Sequence changes in a nanobody designed against an actinomycete carrier domain

The starting design was a nanobody (VHH) modelled against a mostly helical surface of a carrier domain-containing protein from Actinomycetes. All structures and binding effects were computed; none was measured in an experiment.

Target sequence: MDSIEDLVTLVRDELGLPVSATDAGRELDEIPGWDSVHLLTLATILERTTGQRLSLPDVLEATSLERLYALTTGR

Starting nanobody: QVQLQESGGGLVQAGGSLRLSCVASGRISDDAYMVWFRQAPGKERKFVAAIQGGETWFAESVKGRFTISRDNAKNTVHLQMNSLKPEDTAVYYCHSIDLVLPSSYWGKGTQVTVSS

Backbone model:
């Protein structure tokens, strides 16, 4: 995972949700089909691919893909 | 189809205790995340506590004061809230997230009011 664009691609291709790069700052609950199960699934994938453990409280409070991606940087 | 129902809220004086319960009316995996959130008037919903597979998590503002437990035989999760403060006043919501049978459910919430 090297960029926010990689995360957007993962959401579109792996979760089947209708997102593009312009949705990176969008409120997650405004993305059609979005659910907390997707958020935790993404966090699990991100932990595996980056080797970085994410804080569950921070993940559950993330409001955009940009915020979720930010949790993976500097950790 | 699962419905979550919270109970145990109410009015309590600062320093007091309450025990919230969340009962599921349908099948929820034993490994599902069971999460408590709270929402104070005019504020965003905030994480409080979670339990999954014997692991627990707590918001920093409640560590040492709240505990969480799960009774799988009764499909029930409990939030024990001690040393309550006025800033704990909120509607408390139960939320389940199952990664194996991808699904999530929300309860309708229970009001907790802590008077000074």
């Amino acid at each position: 995972m090297d960029s926010i664009e990689d995360l957007v691609t993962l959401v579109r291709d792996e979760l089947g949700l209708p997102v593009s790069a312009t949705d990176a700052g969008r409120e997650l609950d405004e993305i059609p089909g979005w659910d907390s199960v997707h958020l935790l699934t993404l966090a699990t994938i991100l932990e595996r691919t980056t080797g970085q453990r994410l804080s569950l409280p921070d993940v559950l409070e993330a409001t955009s893909l940009e915020r979720l991606y930010a949790l993976t940087t500097g950790r | 189809q699962v419905q979550l129902q919270e109970s145990g809220g109410g009015l309590v004086q600062a320093g007091g205790s309450l025990r919230l319960s969340c009962v599921a009316s349908g099948r929820i995996s034993d490994d599902a995340y069971m999460v408590w959130f709270r929402q104070a008037p005019g504020k965003e919903r905030k994480f409080v506590a979670a339990i999954q597979g014997g692991e627990t998590w707590f918001a920093e503002s409640v560590k040492g004061r709240f505990t969480i437990s799960r009774d799988n035989a009764k499909n029930t999760v409990h939030l024990q809230m001690n040393s309550l403060k006025p800033e704990d006043t909120a509607v408390y919501y139960c939320h389940s997230i199952d990664l194996v049978l991808p699904s999530s459910y929300w309860g309708k919430g229970t009001q907790v009011t802590v008077s000074s």

Residues were numbered sequentially along each chain, not by an antibody scheme. The nanobody's Tyr33 (CDR1) lay against target Leu40 and Leu56, and its Trp57 (CDR2) against target Leu56 and Pro57. Binder Val35 and framework Phe37 met target Leu60, while framework Phe47 covered target Pro57, Leu60 and Glu61 and made a backbone hydrogen bond to Glu61. In CDR3, Ile97 rested on target Ser36, Val37 and Leu40, and Leu99 on Leu40. Binder His95 and Ser104 hydrogen-bonded to target Ser36 and Asp35, respectively.

(1) Ala50Pro, in CDR2, was predicted to impair binding severely. Alanine had only grazed target Leu56, yet the mutant could not be placed on the target with confidence. Proline restricts the backbone and lacks an amide hydrogen, so it may have distorted the strand supporting nearby contacts. The starting design remained the running best.

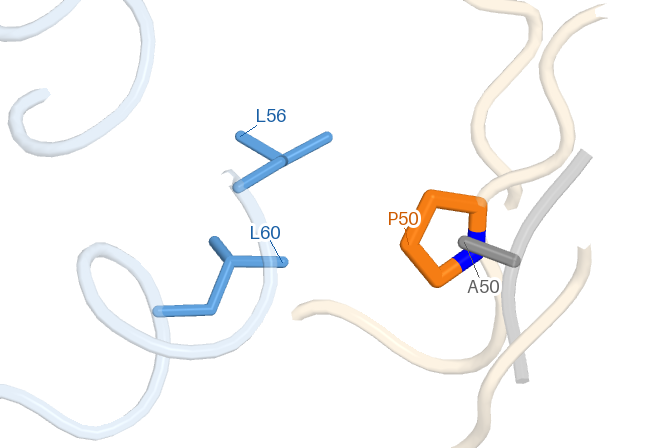
Ala50Pro near target Leu56 and Leu60, with the old side chain in gray, the new one in orange and target residues in blue. The close-ups each come from a single predicted structure, whose polar contacts are dashed; some don't hold up in repeat predictions, and the text doesn't count them.

(2) In silico, the Tyr33Trp mutant's affinity declined sharply relative to the running best. Tyrosine had fitted against target Leu40 and Leu56, whereas tryptophan gave no reliable binding arrangement. The larger indole probably could not be accommodated beside these leucines, and tyrosine was kept.

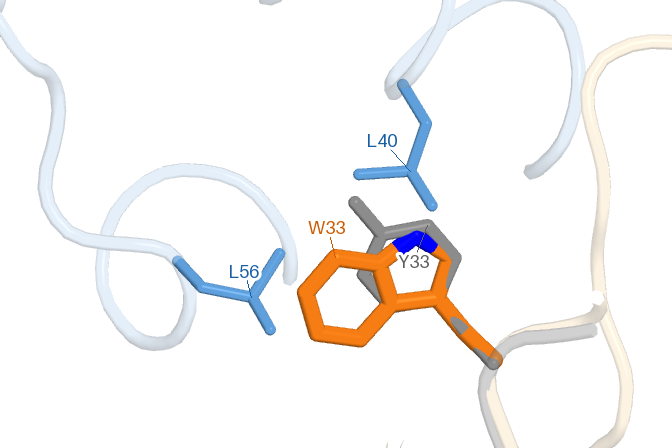
Tyr33Trp overlaid on the earlier pose, with target Leu40 and Leu56.

(3) The mutant combining Ile97Trp, Asp98Tyr and Ser104Thr in CDR3 was predicted to bind far worse and was discarded. The nanobody sat differently: Trp97 kept target Leu40 but left Ser36 and Val37, meeting Leu56 and hydrogen-bonding to Thr44. Position 98 exchanged a faint contact with target Val37 for a hydrogen bond to Arg53, and position 104 lost its bond to target Asp35. The new bonds apparently did not compensate for the original fit, although no single change could be blamed.

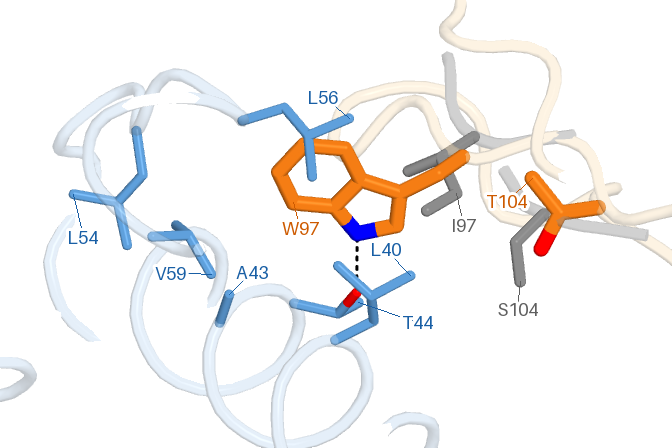
Ile97Trp and Ser104Thr with target Leu40, Ala43, Thr44, Leu54, Leu56 and Val59, the old binder overlaid on the new pose.

(4) The computed effect of Pro102Phe on binding was favorable. This CDR3 proline had only brushed target Val37, whereas phenylalanine lay against both Val37 and His38. The ring may have buried more surface, or removing proline may have let the loop settle more comfortably. This mutant became the running best.

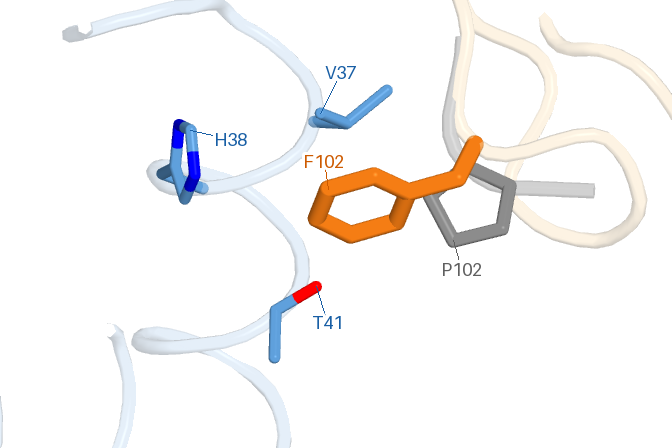
Pro102Phe with target Val37, His38 and Thr41.

(5) Tyr33Arg, Ala50Leu and Asp98Glu together gave a large predicted impairment and were not retained. In an altered pose, Arg33 kept target Leu56 but lost Leu40, forming a hydrogen bond to Thr44 and a salt bridge with Glu47. Leu50 met target Leu56 more fully than alanine had, and Glu98 lost the aspartate's slight contact with target Val37. Trading aromatic packing for polar contacts may have been costly, but the changes were not tested separately.

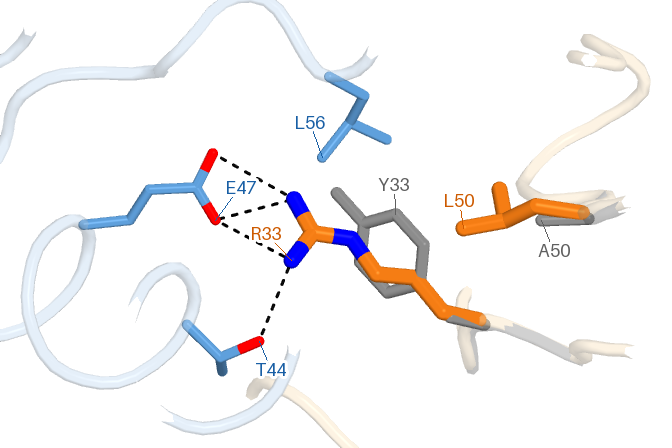
Tyr33Arg and Ala50Leu with target Thr44, Glu47 and Leu56, the old binder overlaid on the new pose.

(6) With Tyr33Gly, Asp98Pro and Leu99Phe, modelled affinity fell far below that of the running best, which was kept. Tyr33 had covered target Leu40 and Leu56, Leu99 had covered Val37 and Leu40, and Asp98 had skimmed Val37. The mutant yielded no dependable complex. Loss of the tyrosine ring, a constrained CDR3 backbone and extra bulk at position 99 were all possible causes.

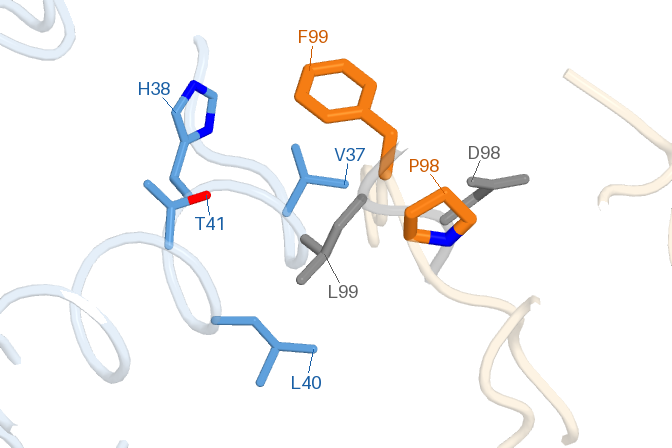
Leu99Phe and Asp98Pro overlaid on the earlier pose, with target Val37, His38, Leu40 and Thr41.

(7) The mutant carrying Gly53Leu, Phe102Lys and Ser103Asn was predicted to bind better and became the running best. Position 53 in CDR2 made no lasting target contact before or after. Lys102 gave up the phenylalanine's packing against target Val37 and His38, only grazing Val37, while Asn103 added a light touch on target Asp35 to the serine's on Val37. These contacts did not explain the gain, and no one change could be credited.

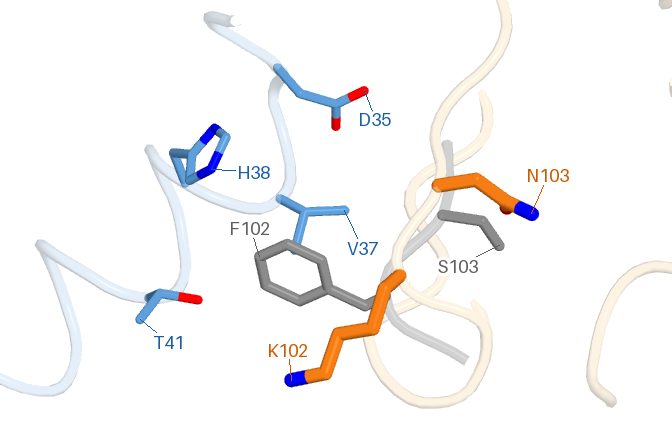
Phe102Lys and Ser103Asn with target Asp35, Val37, His38 and Thr41.

(8) The combined effect of Gly54Glu, Lys102Arg and Ser104Ala on predicted binding was neutral, so they were not carried forward. Position 54 still did not engage the target, and Arg102 brushed target Thr41 as well as Val37. Ala104 replaced the hydrogen bond to target Asp35 with marginal contacts to Ser36 and Val37. Either these positions were tolerant or the effects cancelled.

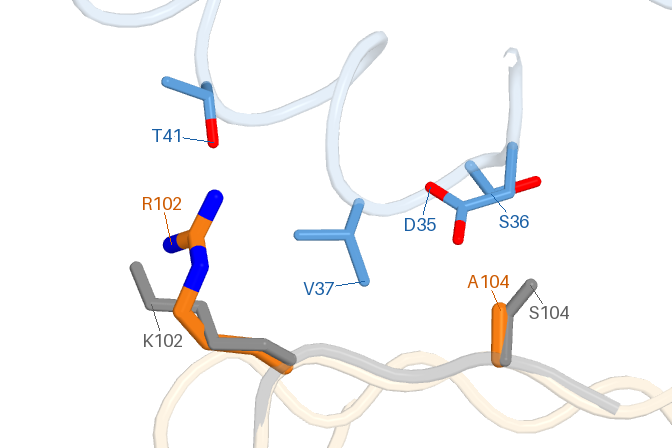
Ser104Ala and Lys102Arg with target Asp35, Ser36, Val37 and Thr41.

(9) Tyr33Phe was a probable wash in the model, and tyrosine was retained. Phenylalanine lay against target Leu40 and Leu56 just as tyrosine had. This suggested that the six-membered ring did the work on these nonpolar side chains and that the hydroxyl added little.

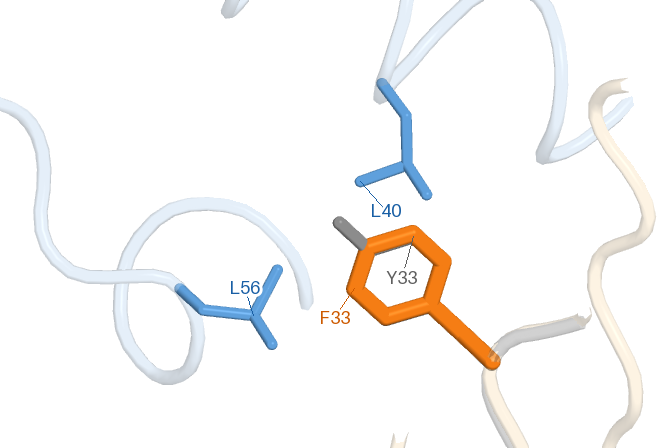
Tyr33Phe with target Leu40 and Leu56.

(10) In silico, the affinity of the mutant with Ser104Ala alone was on par with the running best. The hydrogen bond to target Asp35 again gave way to glancing contacts with Ser36 and Val37. That bond was probably worth little, as is common when water can satisfy both partners. Serine stayed in place.

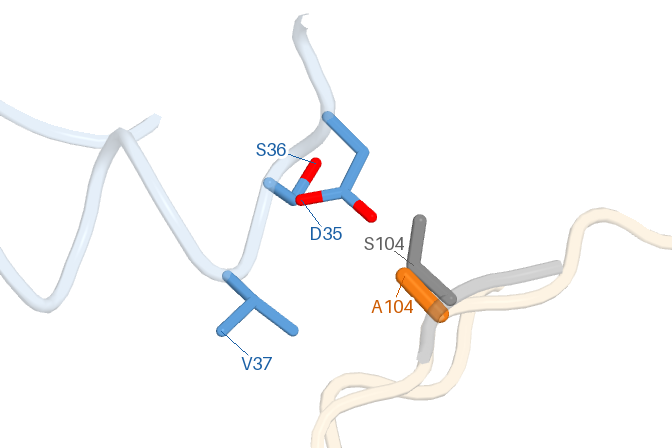
Ser104Ala with target Asp35, Ser36 and Val37.

(11) The Thr56Ile mutant was predicted to bind about as well as the running best and was not adopted. Although next to binder Trp57 in CDR2, neither side chain made a persistent target contact. The added hydrophobic surface presumably had nothing to cover.

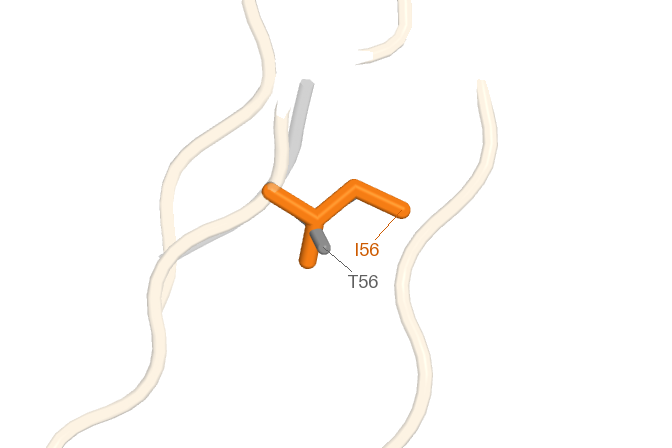
Thr56Ile, with no target residue near enough to be drawn.

(12) The computed effect of Leu101Arg on binding was neutral, leaving the running best unchanged. Neither residue at this CDR3 position held a contact with the target, which probably explained why a charge could replace a nonpolar side chain.

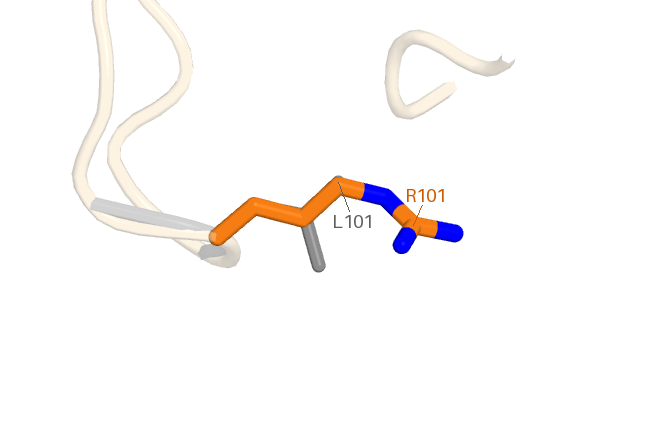
Leu101Arg, with no target residue close enough to show.

(13) Val35Tyr brought a severe predicted impairment and was rejected. Valine had sat against target Leu60, and the mutant had no trustworthy placement. Because binder Phe37 and Phe47 also met that leucine, there was probably too little room for a large ring with a polar tip.

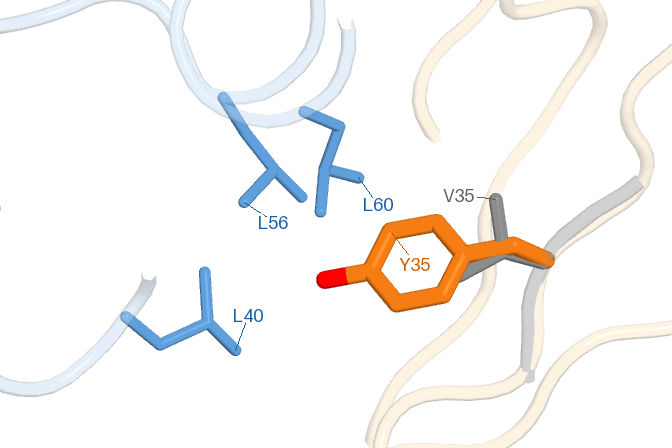
Val35Tyr overlaid on the earlier pose, with target Leu40, Leu56 and Leu60.

(14) The modelled affinity of the Ser104Phe mutant declined steeply, and the change was dropped. Serine had hydrogen-bonded to target Asp35, whereas with phenylalanine the nanobody's position became uncertain. Since alanine had lost that bond without evident cost, bulk was the likelier cause.

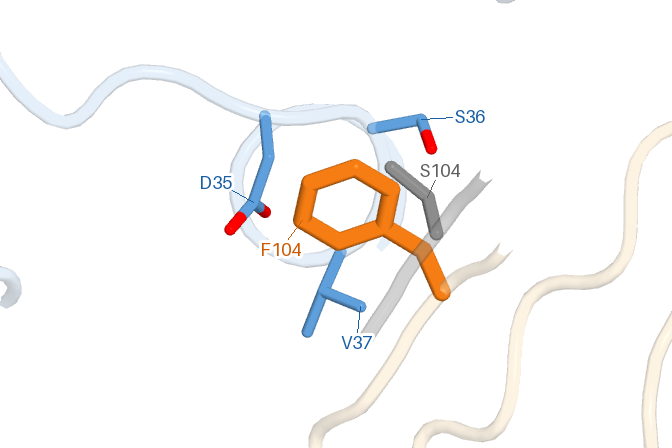
Ser104Phe with target Asp35, Ser36 and Val37.

(15) The Ile97Tyr mutant was predicted to bind far worse, so isoleucine was kept. It had nestled against target Ser36, Val37 and Leu40, while tyrosine gave no convincing complex. The site seemed to suit a compact aliphatic side chain, consistent with the triple mutant that contained Trp97.

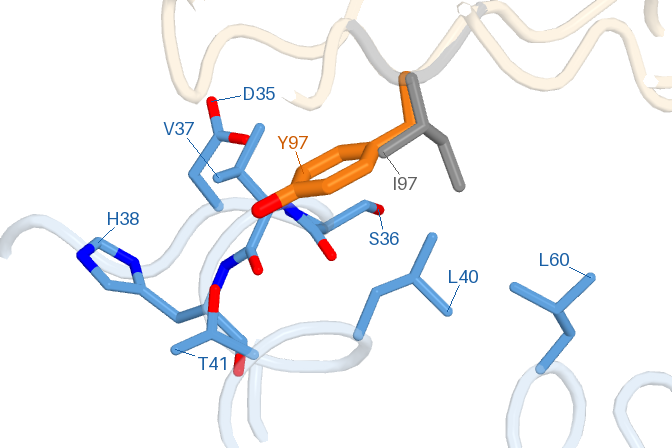
Ile97Tyr overlaid on the earlier pose, with target Asp35, Ser36, Val37, His38, Leu40, Thr41 and Leu60.

(16) The predicted effect of the reversion Asn103Ser was neutral, and asparagine was retained. Serine still skimmed target Val37 but no longer reached Asp35, and binder Ser104 also lost its hydrogen bond to Asp35. Asn103 therefore seemed unlikely to account by itself for the gain in mutant 7.

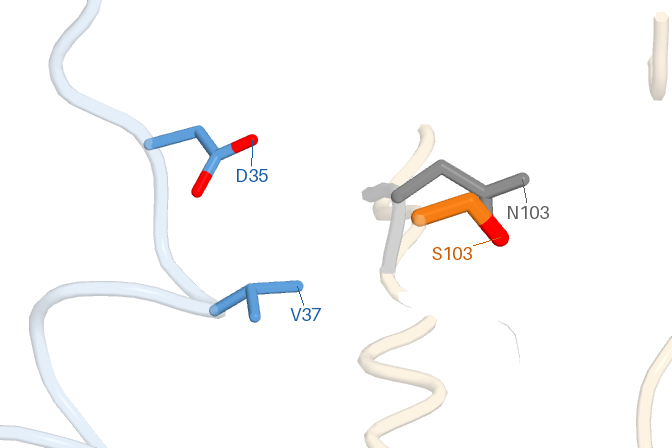
Asn103Ser with target Asp35 and Val37.

The best design overall was mutant 7, which differed from the start by Gly53Leu, Pro102Lys and Ser103Asn and was predicted to bind far better. Its confidently modelled interface preserved the starting contacts. In addition, binder Leu99 reached target Val37, and framework Glu44 formed a salt bridge with target Arg67.

Final nanobody: QVQLQESGGGLVQAGGSLRLSCVASGRISDDAYMVWFRQAPGKERKFVAAIQLGETWFAESVKGRFTISRDNAKNTVHLQMNSLKPEDTAVYYCHSIDLVLKNSYWGKGTQVTVSS

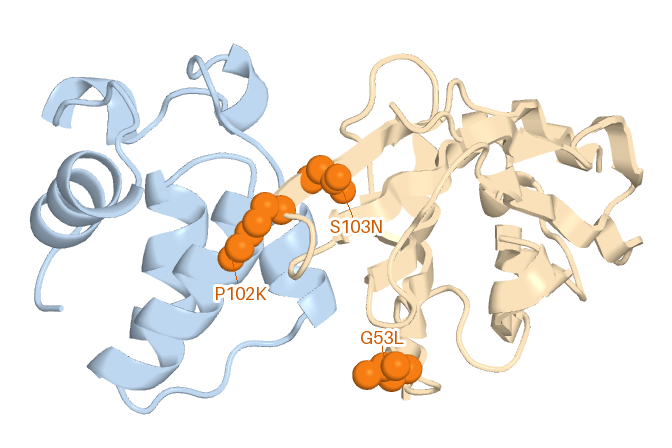
The final complex, with the target in pale blue, the binder in pale orange and side chains that differ from the start as orange spheres.

Overall, the predictions favored closely fitted nonpolar side chains over target Val37, Leu40, Leu56, Pro57 and Leu60. On the binder, that meant tyrosine or phenylalanine at 33, a small residue such as valine at 35, and isoleucine at 97. Binder Phe37, Glu44, Phe47, Trp57, His95 and Leu99 completed the interface, though none was varied alone. Position 104 needed to be small more than it needed a hydrogen bond, and positions 56 and 101 tolerated the substitutions tried. Both gains involved position 102 at the interface edge, where phenylalanine outperformed proline and lysine did well alongside other changes. The predictions argued against proline at 50, tryptophan at 33, aromatic rings at 35, 97 or 104, and combinations that gained polar contacts at the expense of the original packing.